The binder covers a surface of the Nonomuraea solani anti-anti-sigma factor where helices meet loops. The helices offer leucine and valine side chains bordered by arginines, while the loops mix aromatic rings with acidic groups.

Target: MYGRHPPLTDVTLVPHPLGLKVTGEIDYANRHVLAGALDQALQTGKQDLRLDLSGLTFIDVAGMRVIVAGAGRLPQGRRLILAPVSPQARRLLTLTGWRHASGLHMP

Starting binder: MTFMDRFREAFRGALRRLIRAFKDGDDAAEAAAVAAILATLDYFFQRATTREERELLKRGQTGFLDNPDDPDKLAELIENI

Here is the predicted structure of the unmutated complex.
């Protein structure tokens, strides 16, 4: 019962420090929401972007690709900082080799 | 073959290769099998259209990422996916 109703997905702009907070699950239904929020945040200021994944309970490989693609669109010298990430998300980024992708930083 | 049958065939095949790579101590085969597992998940997640398809893929990804270096757990995943 409880496992059949995943948490509502939310992607919220955080102004200080500039970033996004993601809660719930990222899948086919909302990958475009995440992509749009990243696009908007990329257009805001010139500082590094922070992506807070502490509330993220699941992300599919295609959703992680959205994040990695977003990092790759950052101008030189600007980073997308993923902190914190879940153990599964860290394993996914490590196993794909995406943790080393251009523009991506995992403390 | 259905979408789900194609996924199962590809995913199970790559998992079996990973298990063999661990058994053989073959680091290159291990890396190749991991890459194939992840590429399979990526390919099918981008193309899934039904809830049932997406649930299967989620089980596959979660099962793999929970125990990516445990051959016994990987064998259980092959049987249960």
């Amino acid at each position: 019962m409880y496992g059949r109703h995943p948490p509502l997905t939310d992607v919220t702009l955080v102004p200080h420090p500039l970033g996004l907070k993601v809660t719930g699950e990222i899948d086919y239904a909302n990958r475009h929401v995440l992509a749009g929020a990243l696009d908007q945040a990329l257009q805001t200021g010139k500082q590094d972007l922070r992506l807070d994944l502490s509330g993220l309970t699941f992300i599919d490989v295609a959703g992680m690709r959205v994040i990695v693609a977003g990092a790759g669109r950052l101008p030189q010298g600007r980073r997308l900082i993923l902190a914190p990430v879940s153990p599964q998300a860290r394993r996914l980024l490590t196993l794909t080799g995406w943790r080393h992708a251009s523009g991506l930083h995992m403390p | 073959m259905t979408f789900m049958d194609r996924f199962r065939e590809a995913f199970r095949g790559a998992l079996r290769r990973l298990i063999r790579a661990f058994k053989d101590g073959d680091d290159a085969a291990e890396a190749a099998a991991v890459a194939a597992i992840l590429a399979t998940l990526d390919y099918f997640f981008q193309r899934a259209t039904t809830r049932e398809e997406r649930e299967l893929l989620k089980r596959g990804q979660t099962g793999f990422l929970d125990n990516p270096d445990d051959p016994d757990k990987l064998a259980e995943l092959i049987e249960n996916i």

The binder's second helix rests Val34 and Leu38 against target Leu95, pairs Asp42 with target Arg65, and lays Phe45 on target Phe58 and Asp60. Its third helix runs from target Tyr28 to target Arg91 and Leu95. All structures here are computed, as is every verdict on whether binding rises, falls or holds. Each design is compared with the parent sequence, meaning the best so far.

In a word, the prediction for Phe45→Trp, Gln46→Phe and Asp66→Asn is worse. Trp45 still lies on target Phe58 and Asp60, Phe46 finds no steady partner, and Asn66 keeps the hydrogen bond to target Gln88. Binder Thr62 loses its backbone hydrogen bond to that glutamine, perhaps reflecting a shift in fit.

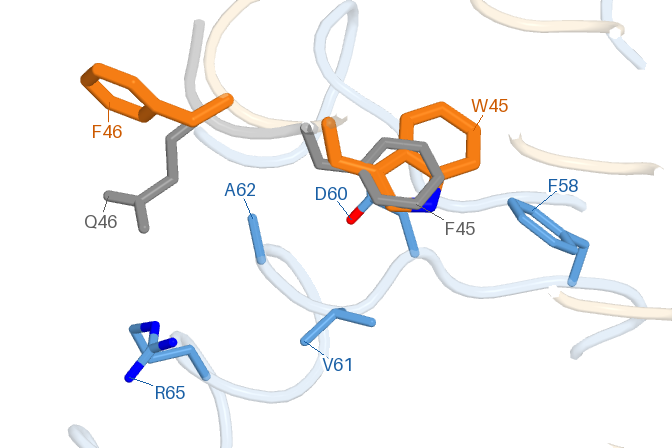
Phe45→Trp and Gln46→Phe near target Phe58, Asp60 and Ala62, with old side chains gray, new ones orange and target residues blue. Throughout, dashed lines are the polar contacts of just the one model drawn; a bond that most other predictions lack is treated as absent in the text.

If Phe45→Leu, Leu65→Ala and Asp66→Gln are applied, predicted binding goes down. Leu65 lay against target Gln88, Arg91 and Leu92, whereas the short alanine only grazes target Arg91 and Leu95. Leu45 loses target Phe58, and the hydrogen bonds to target Gln88 disappear, so the interface thins in several places.

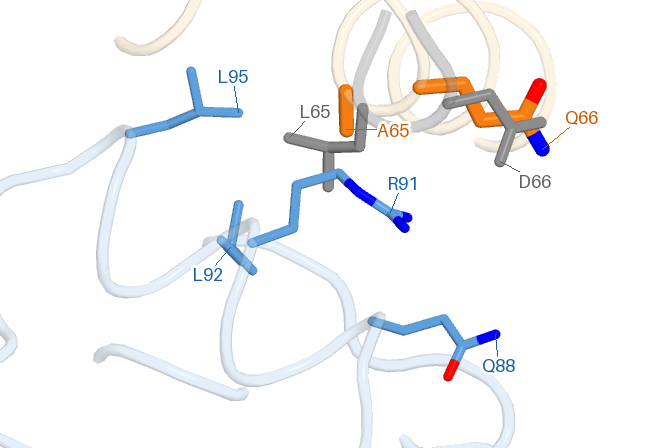
Leu65→Ala and Asp66→Gln beside target Gln88, Arg91, Leu92 and Leu95.

With Leu38→Arg, Gln46→Lys and Gln61→Leu, the binder is expected to hold far more loosely. No reliable bound arrangement emerges, so new contacts cannot be read. Leu38 sat on target Leu95 and Thr96, and putting a charge in that largely nonpolar spot is one plausible cost.

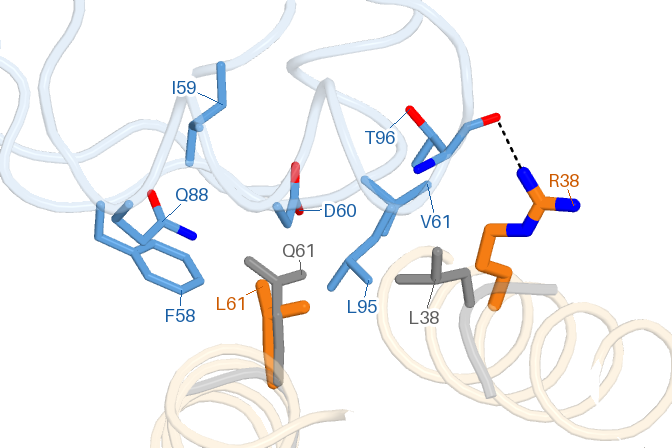
Gln61→Leu and Leu38→Arg with target Phe58, Ile59, Leu95 and Thr96.

For Phe45→Leu, Arg54→Thr and Leu65→Gly, the computed verdict is much worse. Again the binder cannot be placed with confidence. The original side chains reached target Phe58, Tyr28 and Leu92, respectively, and all the replacements are smaller. Glycine also tends to destabilize helices.

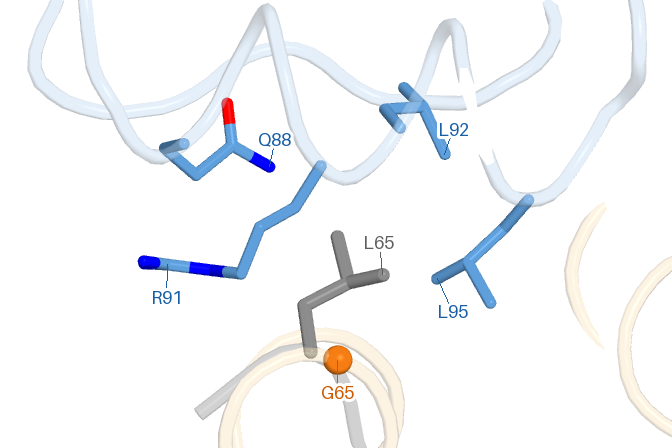
Leu65→Gly near target Gln88, Arg91, Leu92 and Leu95.

Apply Glu55→Arg alone, and predicted binding stays about flat. Neither side chain touches the target steadily, which probably explains why reversing the charge matters so little. The parent sequence stays.

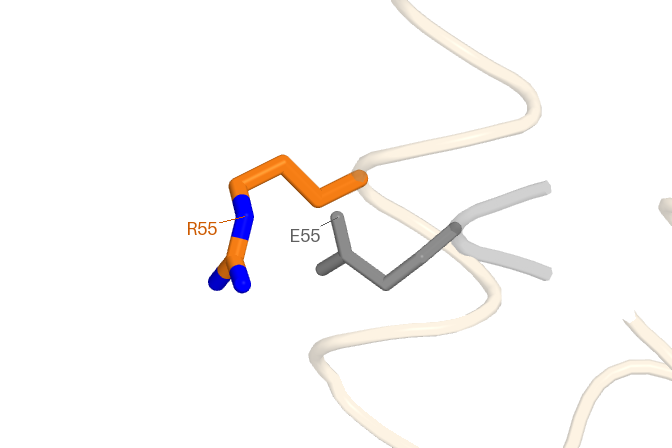
Glu55→Arg, with no target residue close enough to draw.

As for Asp66→Glu, the modelled binder holds about as tightly as the parent sequence. The hydrogen bond to target Gln88 gives way to a backbone hydrogen bond with target Arg91, apparently an even trade. The substitution is not kept.

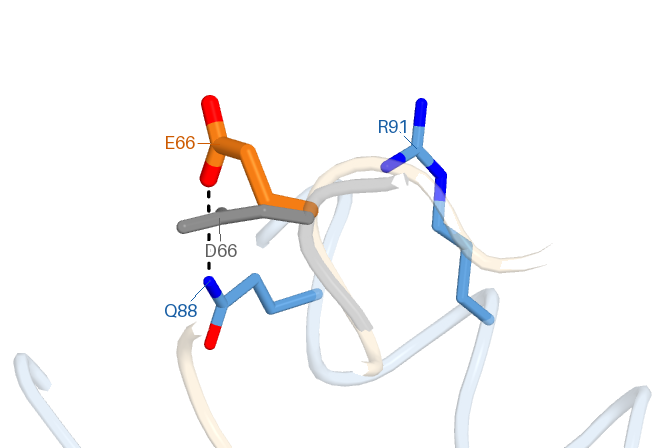
Asp66→Glu beside target Gln88 and Arg91.

The short verdict on Leu41→Glu, Gln61→Asn and Phe64→Ala is a far worse prediction. No dependable complex results. Alanine removes the ring that covered target Leu95, and asparagine shortens a side chain that reached target Phe58 and the Ile59 backbone. Leu41 had no steady target contact, though a charge there might disturb the binder's fold.

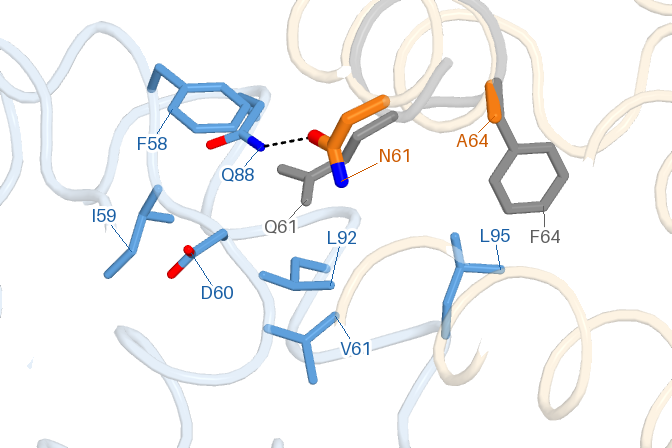
Gln61→Asn and Phe64→Ala with target Phe58, Ile59 and Leu95.

When Val34→Ala, Arg54→Ile and Leu65→Phe go in, predicted binding drops sharply. Ala34 lets go of target Leu95, and Ile54 touches target Tyr28 without arginine's hydrogen bond. The bulkier Phe65 reaches target Val61 and Leu95, but the hydrogen bonds from binder Thr62 and Asp66 to target Gln88 vanish. A new backbone hydrogen bond between binder Phe45 and target Arg31 evidently does not compensate.

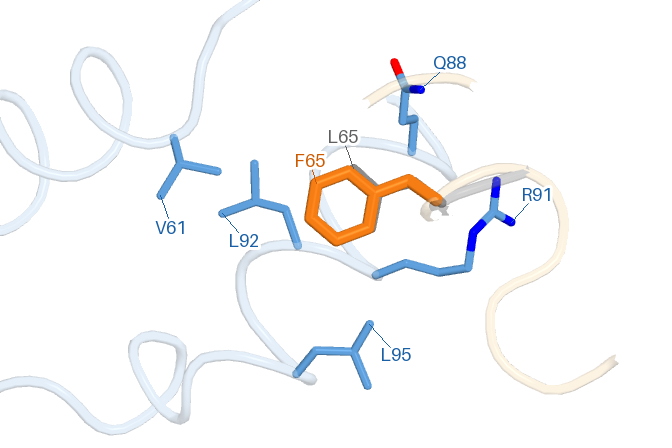
Leu65→Phe among target Val61, Gln88, Arg91, Leu92 and Leu95.

With Thr62→Ser, the binder is expected to hold more tightly. Serine lacks threonine's methyl group but keeps the same backbone hydrogen bond to target Gln88, so the contacts do not explain the gain. Ser62 enters the parent sequence.

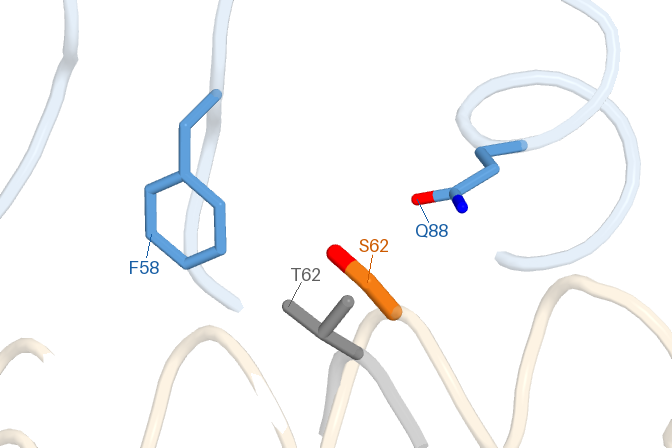
Thr62→Ser near target Phe58 and Gln88.

Summed up in a word, Phe45→Met, Gln61→Leu and Pro68→Phe are predicted to be better. Leu61 gives up the hydrogen bond to the target Ile59 backbone and lies against target Phe58 and Asp60, plausibly suiting that aromatic ring. Met45 retains only target Asp60, and Phe68 takes over proline's contacts with target Arg91 and Leu95. Binder Asp66 now forms a salt bridge with target Arg91, while Ser62 loses its hydrogen bond. All three substitutions are carried forward, sharing the credit.

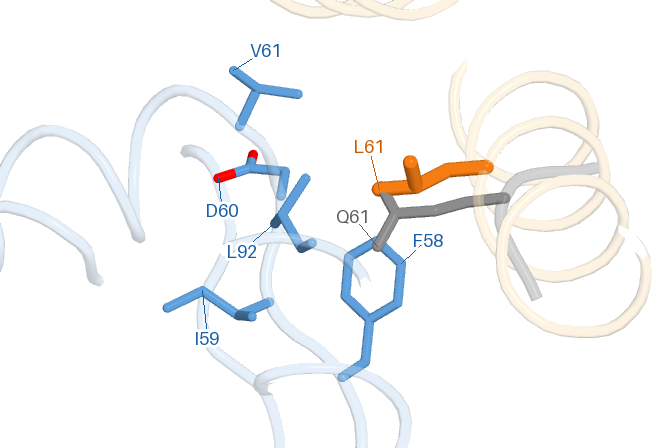
Gln61→Leu beside target Phe58, Ile59 and Asp60.

If Val34→Leu, Phe64→Met and Phe68→Leu are introduced, computed binding falls steeply. All three still touch target Leu95, although position 68 loses target Arg91. The contacts say little about so large a fall, but shape may matter here as well as hydrophobicity.

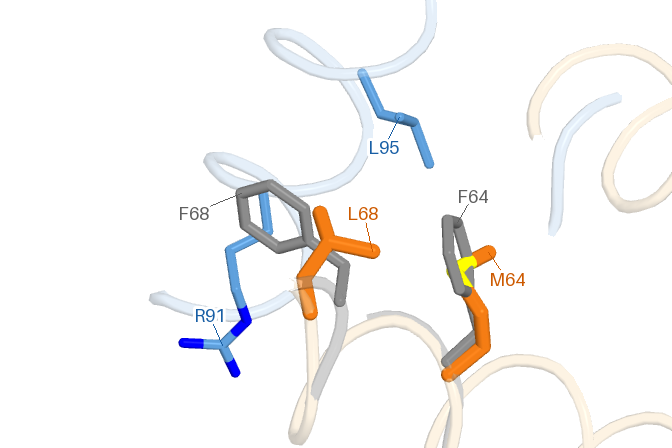
Phe68→Leu and Phe64→Met next to target Arg91 and Leu95.

Regarding Met1→Pro, Arg54→Tyr and Asp66→Glu, the model predicts tighter binding. Arg54 touched and hydrogen-bonded to target Tyr28. Tyrosine, a broad ring with a polar tip, lies against target Asp27 and Tyr28 and hydrogen-bonds to target Asp60. Glu66 preserves the salt bridge, and position 1 makes no steady contact. Binder Gln46 gains target Ala62, while Phe68 loses target Arg91. Tyrosine is the likeliest contributor, though untested alone, and all three join the parent sequence.

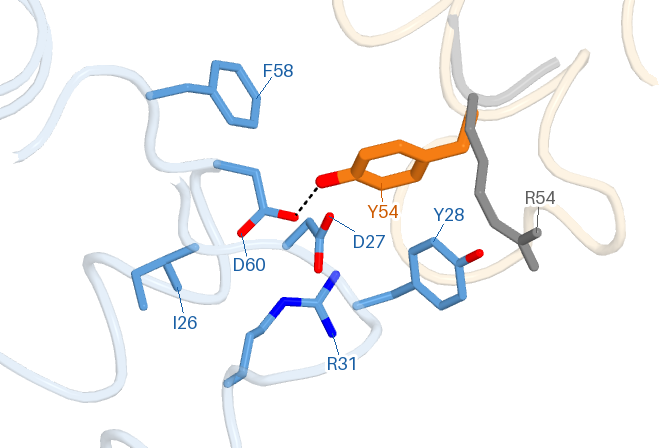
Arg54→Tyr among target Asp27, Tyr28 and Asp60.

Put briefly, Met45→Phe, Arg51→Ala and Glu66→Asp are computed to be much worse. Phe45 adds contact with target Phe58, Asp66 keeps the salt bridge, and position 51 remains free of steady contacts. Binder Phe68 regains target Arg91, and Gln46 leaves target Ala62. These modest shifts do not account for the decline.

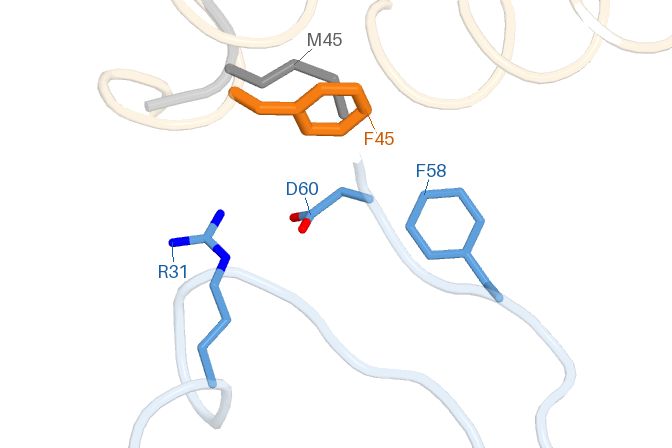
Met45→Phe near target Arg31, Phe58 and Asp60.

Make Leu38→Gln, Met45→Lys and Gln46→Tyr, and expected binding goes far down. The complex can no longer be modelled convincingly. Polar side chains replace the nonpolar ones that met target Leu95, Thr96 and Asp60, and tyrosine adds bulk near target Ala62. Any of these could contribute.

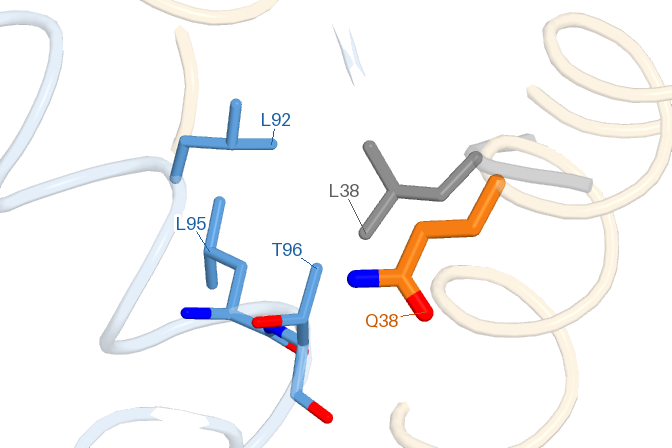
Leu38→Gln, laid onto the earlier design's pose, with target Leu92, Leu95 and Thr96.

As to Leu38→Ala, Gln46→His and Ser62→Ile, the predicted hold is much looser. Ala38 loses target Leu95 and merely brushes target Val61 and Thr96. His46 keeps target Ala62, while binder Ile62 and Tyr54 lie closer against target Phe58 and Asp60, respectively. The space vacated by leucine is the most evident loss.

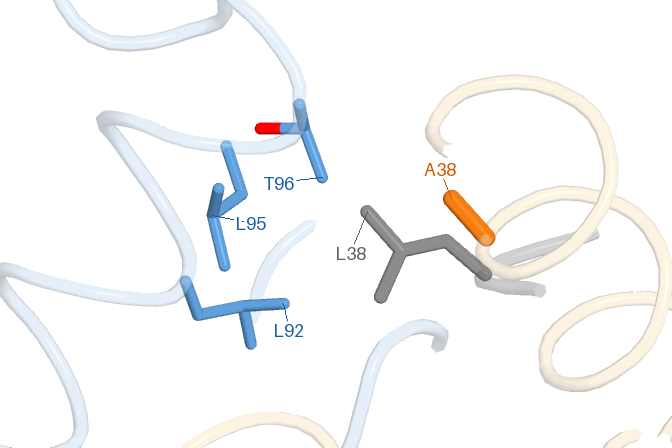
Leu38→Ala beside target Leu92, Leu95 and Thr96.

The computed summary for Met45→Phe, Gln46→Glu and Tyr54→Glu is far worse. Glu54 still touches target Tyr28, but loses the hydrogen bond to target Asp60 and brings negative charge close to target Asp27. That likely repulsion may outweigh Glu46's new salt bridge with target Arg31 and Phe45's contact with target Phe58.

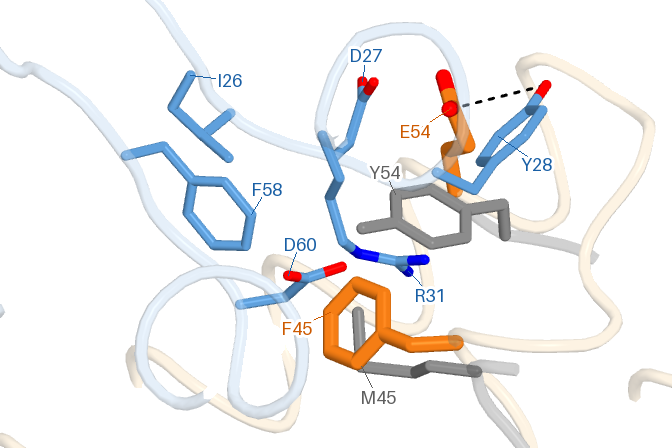
Tyr54→Glu and Met45→Phe with target Asp27, Tyr28, Phe58 and Asp60.

If the binder receives Val34→Arg, Asp42→Ile and Tyr54→Arg, predicted binding declines greatly. Arg34 sets a charged side chain against target Leu95. Ile42 keeps target Val61 but cannot form the salt bridge with target Arg65, and Arg54 retains only target Tyr28. Several plausible penalties coincide.

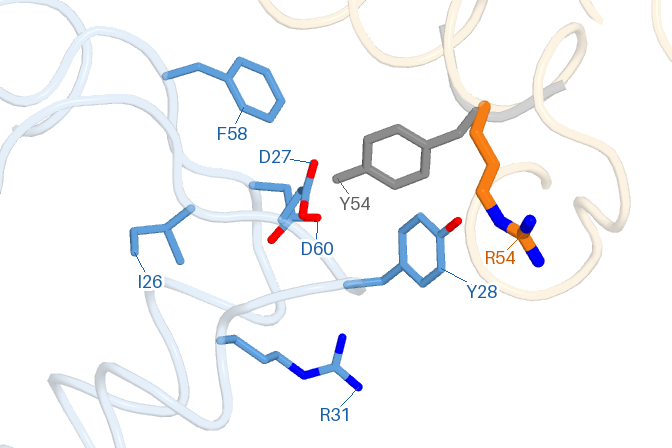
Tyr54→Arg near target Asp27, Tyr28 and Asp60.

The best design overall carries Met1→Pro, Phe45→Met, Arg54→Tyr, Gln61→Leu, Thr62→Ser, Asp66→Glu and Pro68→Phe. It is predicted to bind far better than the start, with a confidently modelled interface.

Final binder: PTFMDRFREAFRGALRRLIRAFKDGDDAAEAAAVAAILATLDYFMQRATTREEYELLKRGLSGFLENFDDPDKLAELIENI

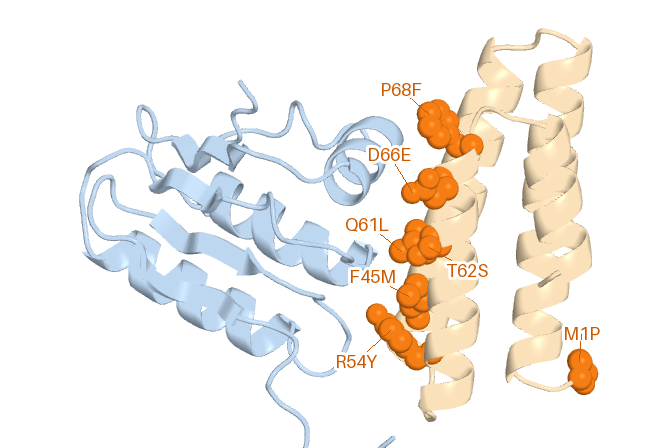
The final complex, with the target pale blue, the binder pale orange and side chains that differ from the start as orange spheres.

The predictions favor a binder that surrounds target Leu92 and Leu95 with well-fitted nonpolar side chains: Val34, Leu38, Phe64, Leu65 and Phe68. At the target's loops, they favor Tyr54 against Asp27, Tyr28 and Asp60, with binder Met45 on Asp60 and Leu61 on Phe58. Complementary charges complete the interface, pairing binder Asp42 with target Arg65, Lys58 with target Glu25, and Glu66 with target Arg91. Serine is preferred to threonine at binder position 62, the only gain traced to a single substitution.

Because most substitutions came in groups, the warnings are inferences. The predictions disfavor shrinking binder positions 38, 64 or 65, placing polar or charged groups against target Leu95, removing the acid at binder position 42, and putting an acid at binder position 54 beside target Asp27.